# Side-chain substitutions in a minibinder against VirB7

A tryptophan projects from a loop at the binding site of the target, the type IV secretion system putative lipoprotein VirB7 from Pasteurellaceae. Around it lie several strands, further loops and a helical segment, against which a 78-residue minibinder is placed. All structures and outcomes here come from a computational model and, however plausible, have not been checked by experiment.

Target sequence: MKKYFLLLSSLTLLTGCAQLDAIKREVVPPSFTAKDFIGMWYCSSSYGDWNIITKEYYDIQPNGMMKNTGTVTAPLLSGGIDLKYEYSINAYWQIDGWYLVQKQAGKGKVVRKHDPRALAAMNKDPKLKQRELKLYNTFKNMASGNHSARRQIESVNATEFTTLANTSAEICSRVN

Starting binder sequence: MFFFDDFFDAFLDAILNNSSASPEFRRAYRKARRELRKERKKNGGKDPKKQRRLFERFMKVMSPHKKVFKGALERFFE

Computed backbone of the complex, before any changes:
Amino acid sequence: MKKYFLLLSSLTLLTGCAQLDAIKREVVPPSFTAKDFIGMWYCSSSYGDWNIITKEYYDIQPNGMMKNTGTVTAPLLSGGIDLKYEYSINAYWQIDGWYLVQKQAGKGKVVRKHDPRALAAMNKDPKLKQRELKLYNTFKNMASGNHSARRQIESVNATEFTTLANTSAEICSRVN
Amino acid sequence: MFFFDDFFDAFLDAILNNSSASPEFRRAYRKARRELRKERKKNGGKDPKKQRRLFERFMKVMSPHKKVFKGALERFFE
Repeated sequence: MKKYFLLLSSLTLLTGCAQLDAIKREVVPPSFTAKDFIGMWYCSSSYGDWNIITKEYYDIQPNGMMKNTGTVTAPLLSGGIDLKYEYSINAYWQIDGWYLVQKQAGKGKVVRKHDPRALAAMNKDPKLKQRELKLYNTFKNMASGNHSARRQIESVNATEFTTLANTSAEICSRVN
Repeated sequence: MFFFDDFFDAFLDAILNNSSASPEFRRAYRKARRELRKERKKNGGKDPKKQRRLFERFMKVMSPHKKVFKGALERFFE
């Protein structure tokens, strides 16, 4: 690492500066380490244009375990009324280069937490009730799986980190 | 939530495979996914600024189809 640094600094003066800068970015390790992520975080994610939103706590532990607990809301009922579920999932975590990697550890739990307006809407309309049942079973099946995620770390500091996946962005704030 | 990343990839594939999505939605999705995958293979995994630009471009391409996404999501669960 030092040797490449000294070599690059001696070569950067003239025609190769942009090319050398690109090479530097590709071989330079991230500015963060696993220690930067340890602790409790409150995270919010948005999943593309269908307005599914998660808000959750990450308890990221130094032993390579973490726990995700929180809510997901989905705008699948009429009139601005959302379906709401609570979930709890344990995972293994690690930093792999520029990525936060999470792998589900054991079965997760998913619980219905619908507001009274959502319950009333479903009681009045069998199609909405069936829609909720399908979504609930989908989330339960996902929580029973063996999923993993690999999210690009965009930035991290003492109070905040952000990550990206294909169709979602996540921002996490450290909990005091 | 990390397991939703897999859900959305599988969900979008299922919509495209089942012909319930409009031709406009399928075309937009395939184009956006292809561009994102191509850029991620190139240098996106080692460059956070490029990854942010990939994400923003993907969202910009998909943004005009927001109503199609909502309709397809509702129909998928009918």

The binder's N-terminal phenylalanines lie against target Tyr47, Ile89 and Met142, its third helix crosses the region around target Leu164, and its fourth runs from target Trp50 to Leu135. Each round makes one or two substitutions in the baseline, the best design so far, and is compared with it.

## The ends of the binder chain

The first round changes binder Phe77 to Leu, and the design is predicted to bind more tightly. In the fourth helix, the phenylalanine rests against target Leu76, Lys134 and Leu135. Leucine keeps Lys134 and Leu135 but trades Leu76 for Arg131, which also forms a salt bridge with binder Glu74. The smaller side chain may let this helix settle better against the target's. Leu77 enters the baseline.

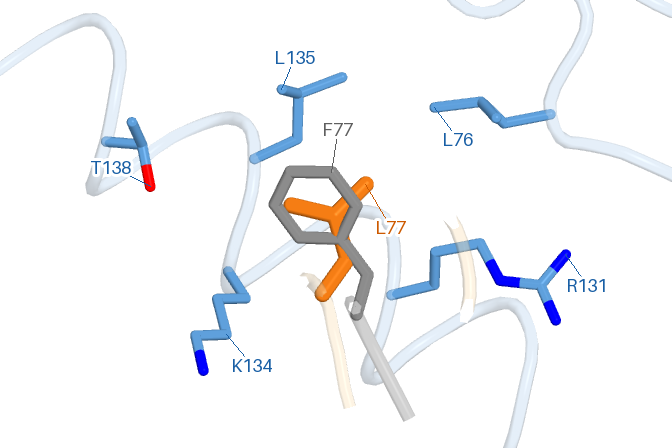
Binder Phe77 to Leu near target Leu76, Arg131, Lys134 and Leu135, with the old side chain in gray, the new one in orange and target residues in blue. In every panel, a dashed line is a polar contact in that particular model; the text goes by what most predictions agree on, which may be fewer bonds.

Binder Asp5 to Pro, together with Phe69 to Asp, ranks far worse, and the model no longer places the binder reliably. In the baseline, Asp5 makes a hydrogen bond to target Tyr47 and a salt bridge with Arg151, while Phe69 lies on target Trp50. Proline cannot supply those polar interactions, and aspartate is a poor partner for an indole face. Either loss could be responsible.

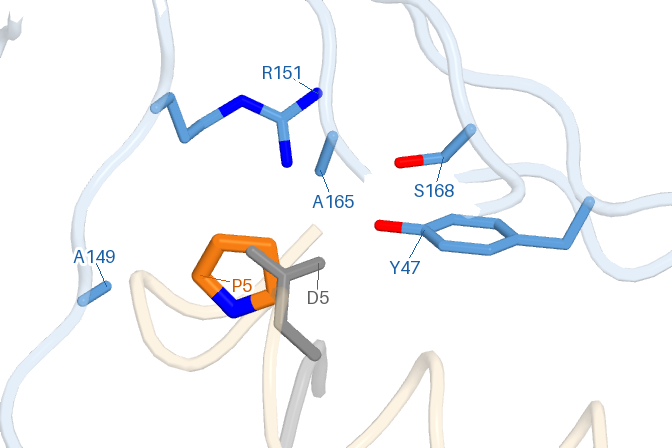
Binder Asp5 to Pro, with target Tyr47, Arg151 and Ser168.

## The third and fourth helices

Changing binder Pro48 to Leu ranks lower. The proline sits at the start of the third helix and touches target Glu154, whereas the leucine variant has no dependable binding geometry. Proline often suits the first turn of a helix, so its rigidity may help organize this corner.

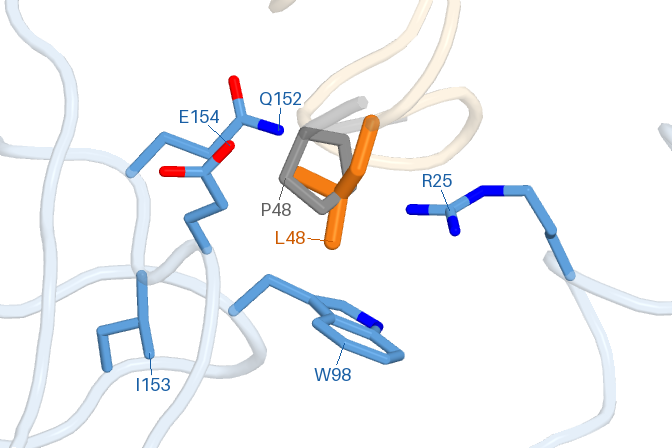
Binder Pro48 to Leu, with target Trp98, Gln152 and Glu154.

Binder Phe69 to Tyr is computed to be unfavorable. Both rings contact target Trp50, so the contacts alone do not explain the difference. The added hydroxyl may lose solvation without finding a partner.

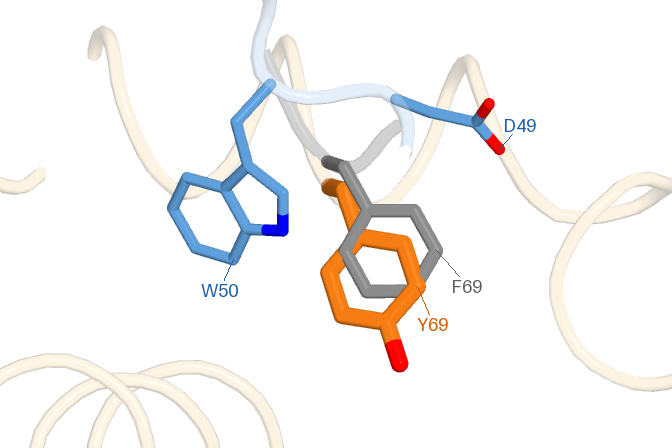
Binder Phe69 to Tyr beside target Asp49 and Trp50.

The next round combines binder Phe69 to Ile with Leu77 to Ile and ranks about level with the baseline, which is retained. Ile69 still meets target Trp50, suggesting that a nonpolar side chain can serve there without being aromatic. Ile77 keeps target Leu135 but loses Arg131 and Lys134, while binder Met1 and Phe4 pick up target Glu56 and Tyr87, respectively. The two substitutions could each be neutral or could offset one another.

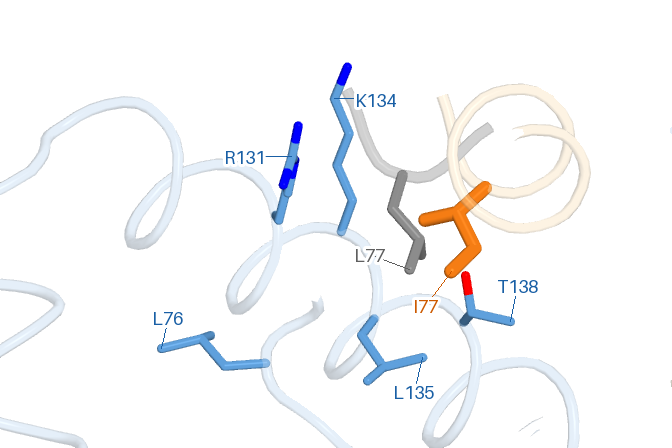
Binder Leu77 to Ile, with target Arg131, Lys134 and Leu135.

With binder Arg52 changed to Gln, the design is predicted to bind much more weakly. From the third helix, arginine lies along target Glu154 and Leu164 and pairs its charge with the glutamate. The glutamine variant yields no trustworthy placement. Being shorter and neutral, glutamine cannot reproduce the salt bridge, which probably helps anchor this helix.

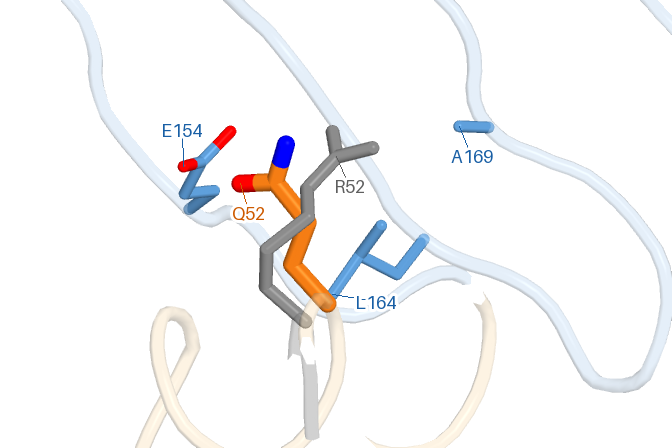
Binder Arg52 to Gln, with target Glu154, Leu164 and Ala169.

## The second helix

Binder Leu36 to Met ranks higher and is carried forward. Either side chain only grazes target Asn166. The new contacts appear one turn along the helix, where binder Arg40 now rests on target Tyr99 and hydrogen-bonds to Gln152. The benefit may therefore be indirect, with the flexible methionine allowing its neighbor a better position.

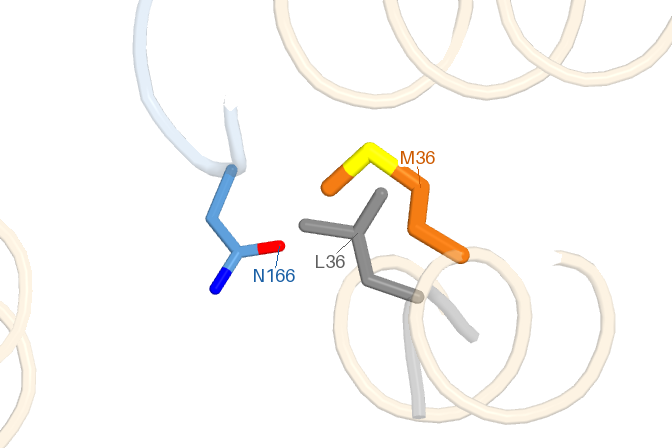
Binder Leu36 to Met beside target Asn166.

Binder Ala28 to Glu ranks far lower. Neither residue makes a persistent contact with the target. Elsewhere, binder Gln51 loses target Leu164 while Phe2, Met36 and Phe58 gain contacts, a pattern that does not account for so large a drop. The larger, charged side chain may disturb the binder's own fold.

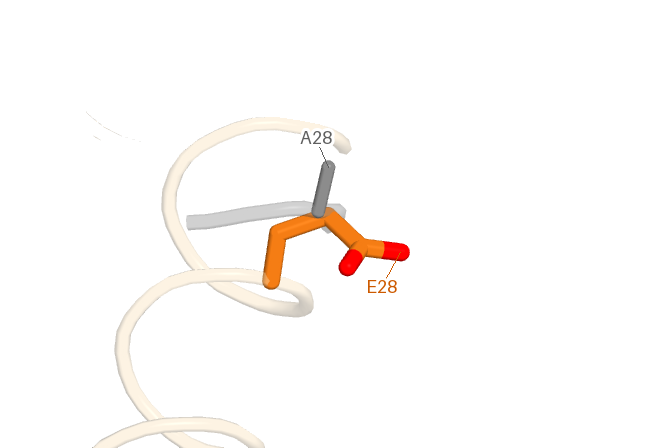
Binder Ala28 to Glu, with no target residue near enough to be drawn.

## The nonpolar patches and the Asp49 loop

Pairing binder Phe3 to Val with Phe55 to Glu is computed to be strongly unfavorable. Val3 retains the phenylalanine's partners, target Ile89, Met142 and His147. Glu55 gives up the ring's contacts with target Thr167, Ser168 and Ala169 and touches Gly48 instead. The binder shifts, and its Arg33 forms a salt bridge with target Asp49. Putting a charge in place of a well-packed ring is a plausible cause, but the pair does not isolate it.

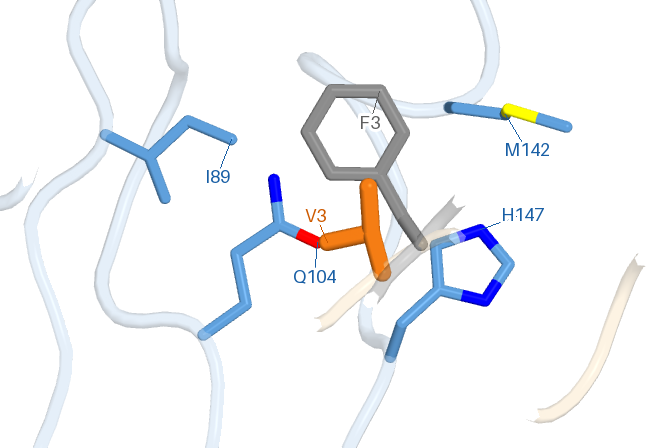
Binder Phe3 to Val, with target Ile89, Met142 and His147.

Changing binder Ser63 to Gly ranks far worse. In the third helix, the serine makes a backbone hydrogen bond with target Asp49, which glycine scarcely reaches. More distant contacts also disappear, including binder Phe4 with target Met142 and binder Arg40 with target Tyr99. Glycine's flexibility may loosen the helix and, through it, the wider interface.

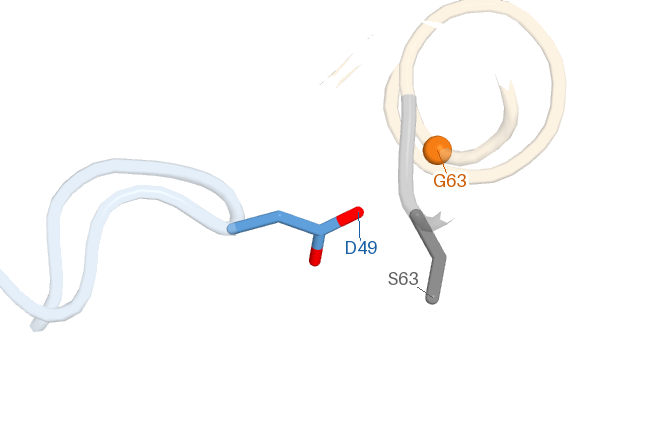
Binder Ser63 to Gly beside target Asp49.

Binder Leu77 to Met is predicted to bind more weakly. Methionine keeps target Arg131 and Leu135 and reaches the target's own Leu77, but loses Lys134. Its neighbors rearrange too: binder Leu73 leaves target Leu76, and binder Glu78 loses its backbone hydrogen bond with target Lys134. A compact, branched side chain appears to seat this end of the helix better than a long, flexible one.

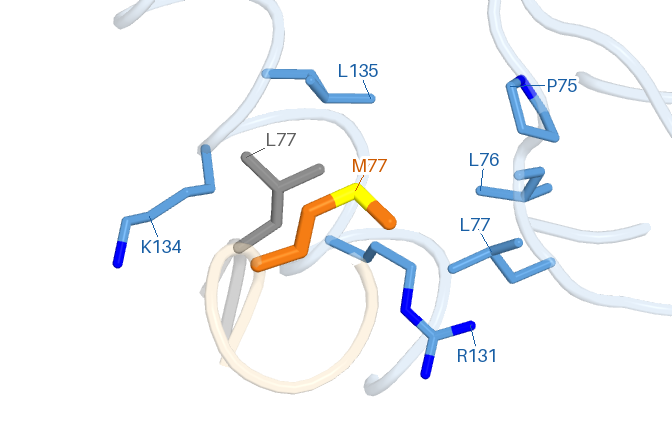
Binder Leu77 to Met, with target Leu76, Leu77, Arg131, Lys134 and Leu135.

## The strand surface and its flanking loops

Binder Lys46 to Ser, made with Lys67 to Asp, ranks better, and both join the baseline. Position 46, in the loop before the third helix, touches target Trp98 as either residue, and binder Pro48 now contacts that tryptophan too. Position 67, in the fourth helix, stays clear of the target throughout. A smaller loop residue may make room at Trp98, or the lysine- and arginine-rich binder may benefit from less positive charge; the two effects cannot be separated.

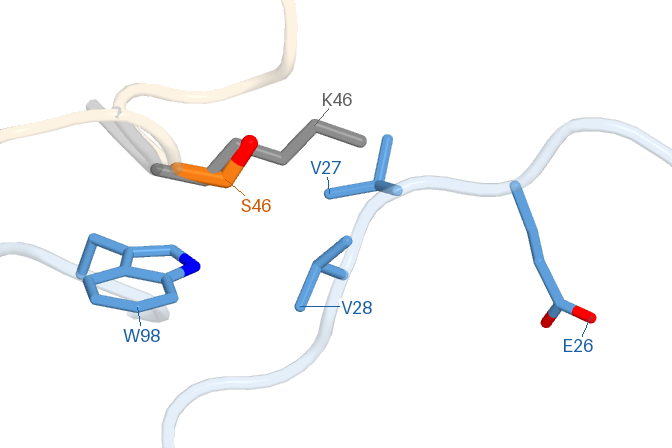
Binder Lys46 to Ser, with target Glu26, Val27, Val28 and Trp98.

Binder Phe2 to Leu and Gln51 to Ser together are computed to be favorable, and both are kept. The phenylalanine lies across a broad target patch including Ile89, Gln104 and His147, whereas leucine merely brushes Glu56 and Ala149. Binder Met1 also loses contacts. Ser51, however, replaces glutamine's packing against target Gln152 and Leu164 with a hydrogen bond to Gln152. Binder Met36 now meets target Leu164 and Asn166, and binder Arg33 reaches target Thr167. A closer fit of the second helix may outweigh the N-terminal losses, although neither substitution can be credited alone.

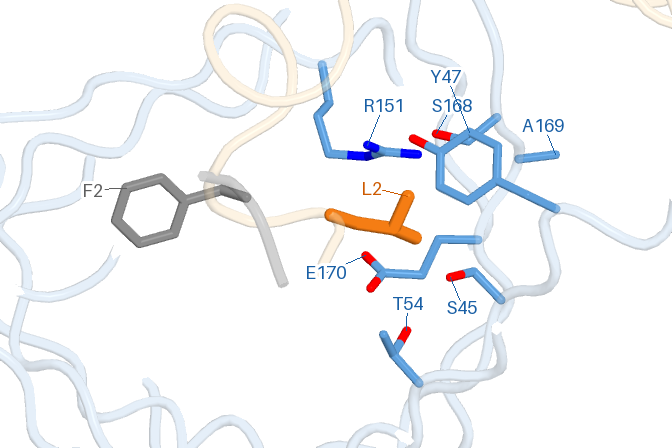
Binder Phe2 to Leu, with target Tyr47, Thr54 and Arg151.

Combining binder Asp6 to Ile with Asp47 to Thr ranks much lower. The aspartates make only glancing contact, with target Ser148 and Gln152, respectively. Ile6 packs against target His147 and Thr47 against target Arg25, but the binder moves, and its Arg33, Met36 and Arg37 lose target Thr167, Leu164 and Asn166. The new contacts seem to come at the expense of the second helix's fit.

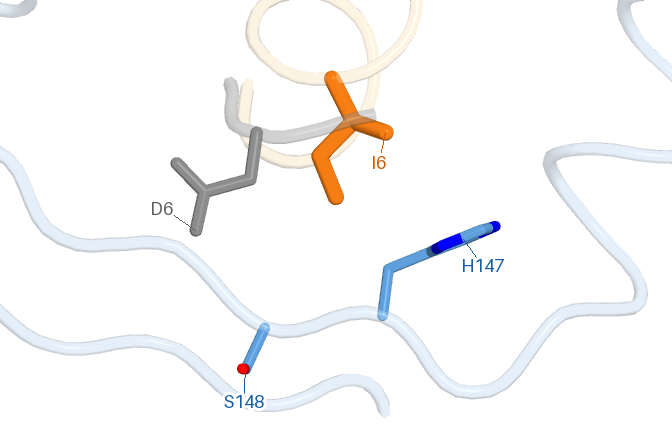
Binder Asp6 to Ile, with target His147 and Ser148.

Binder Arg40 to Met is predicted to bind more weakly. Arginine hydrogen-bonds to target Asn166 and to the backbone of Arg150 and Leu164. Methionine preserves the packing on target Leu164 and Ala165 and backbone hydrogen bonding with Tyr99 and Arg150, but the bonds to Leu164 and Asn166 vanish. Binder Arg33, Met36 and Arg37 also lose contacts. The guanidinium group probably fastens the helix to this loop in a way that a thioether cannot.

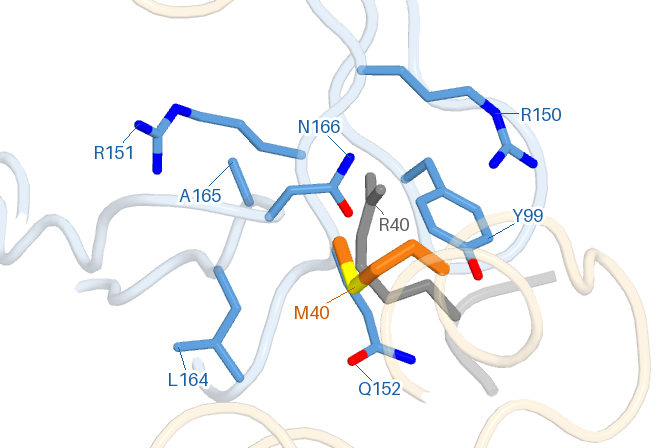
Binder Arg40 to Met, with target Tyr99, Arg150, Leu164 and Asn166.

## The complete interface

The best design carries Phe2 to Leu, Leu36 to Met, Lys46 to Ser, Gln51 to Ser, Lys67 to Asp and Phe77 to Leu. It ranks far higher than the starting binder, and its interface is modelled with confidence.

Final binder sequence: MLFFDDFFDAFLDAILNNSSASPEFRRAYRKARREMRKERKKNGGSDPKKSRRLFERFMKVMSPHKDVFKGALERFLE

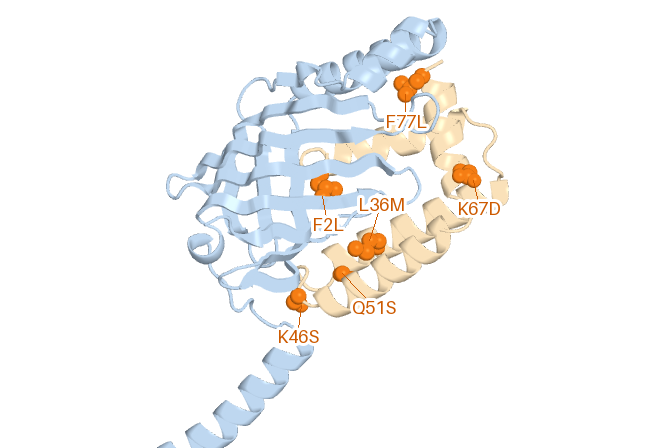
The whole final complex, with the target in pale blue, the binder in pale orange and side chains that differ from the start as orange spheres.

The predictions favor nonpolar coverage of the target's hydrophobic surfaces. Binder Phe3, Phe4 and Phe7 cover the patch of target Ile89, Met142 and His147, and binder Phe55 sits on target Leu164 and Ala169. Target Trp50 takes binder Phe8, Leu12 and Phe69, with phenylalanine preferred to tyrosine at 69. Beside target Leu135, binder position 77 does better with leucine than with phenylalanine or methionine.

Polar anchors complete the modelled interface: binder Arg52 pairs with target Glu154, binder Asp5 with target Arg151, and binder Arg40 bonds to target Leu164 and Asn166. Methionine is favored at binder position 36, and serines at 46 and 51 are favored within the pairs tested. The predictions argue against removing either arginine, replacing Pro48 with leucine, or placing glycine at 63 or glutamate at 28. They also suggest, from paired substitutions only, avoiding acidic residues at 55 and 69 and new contacts that pull the second helix off the target.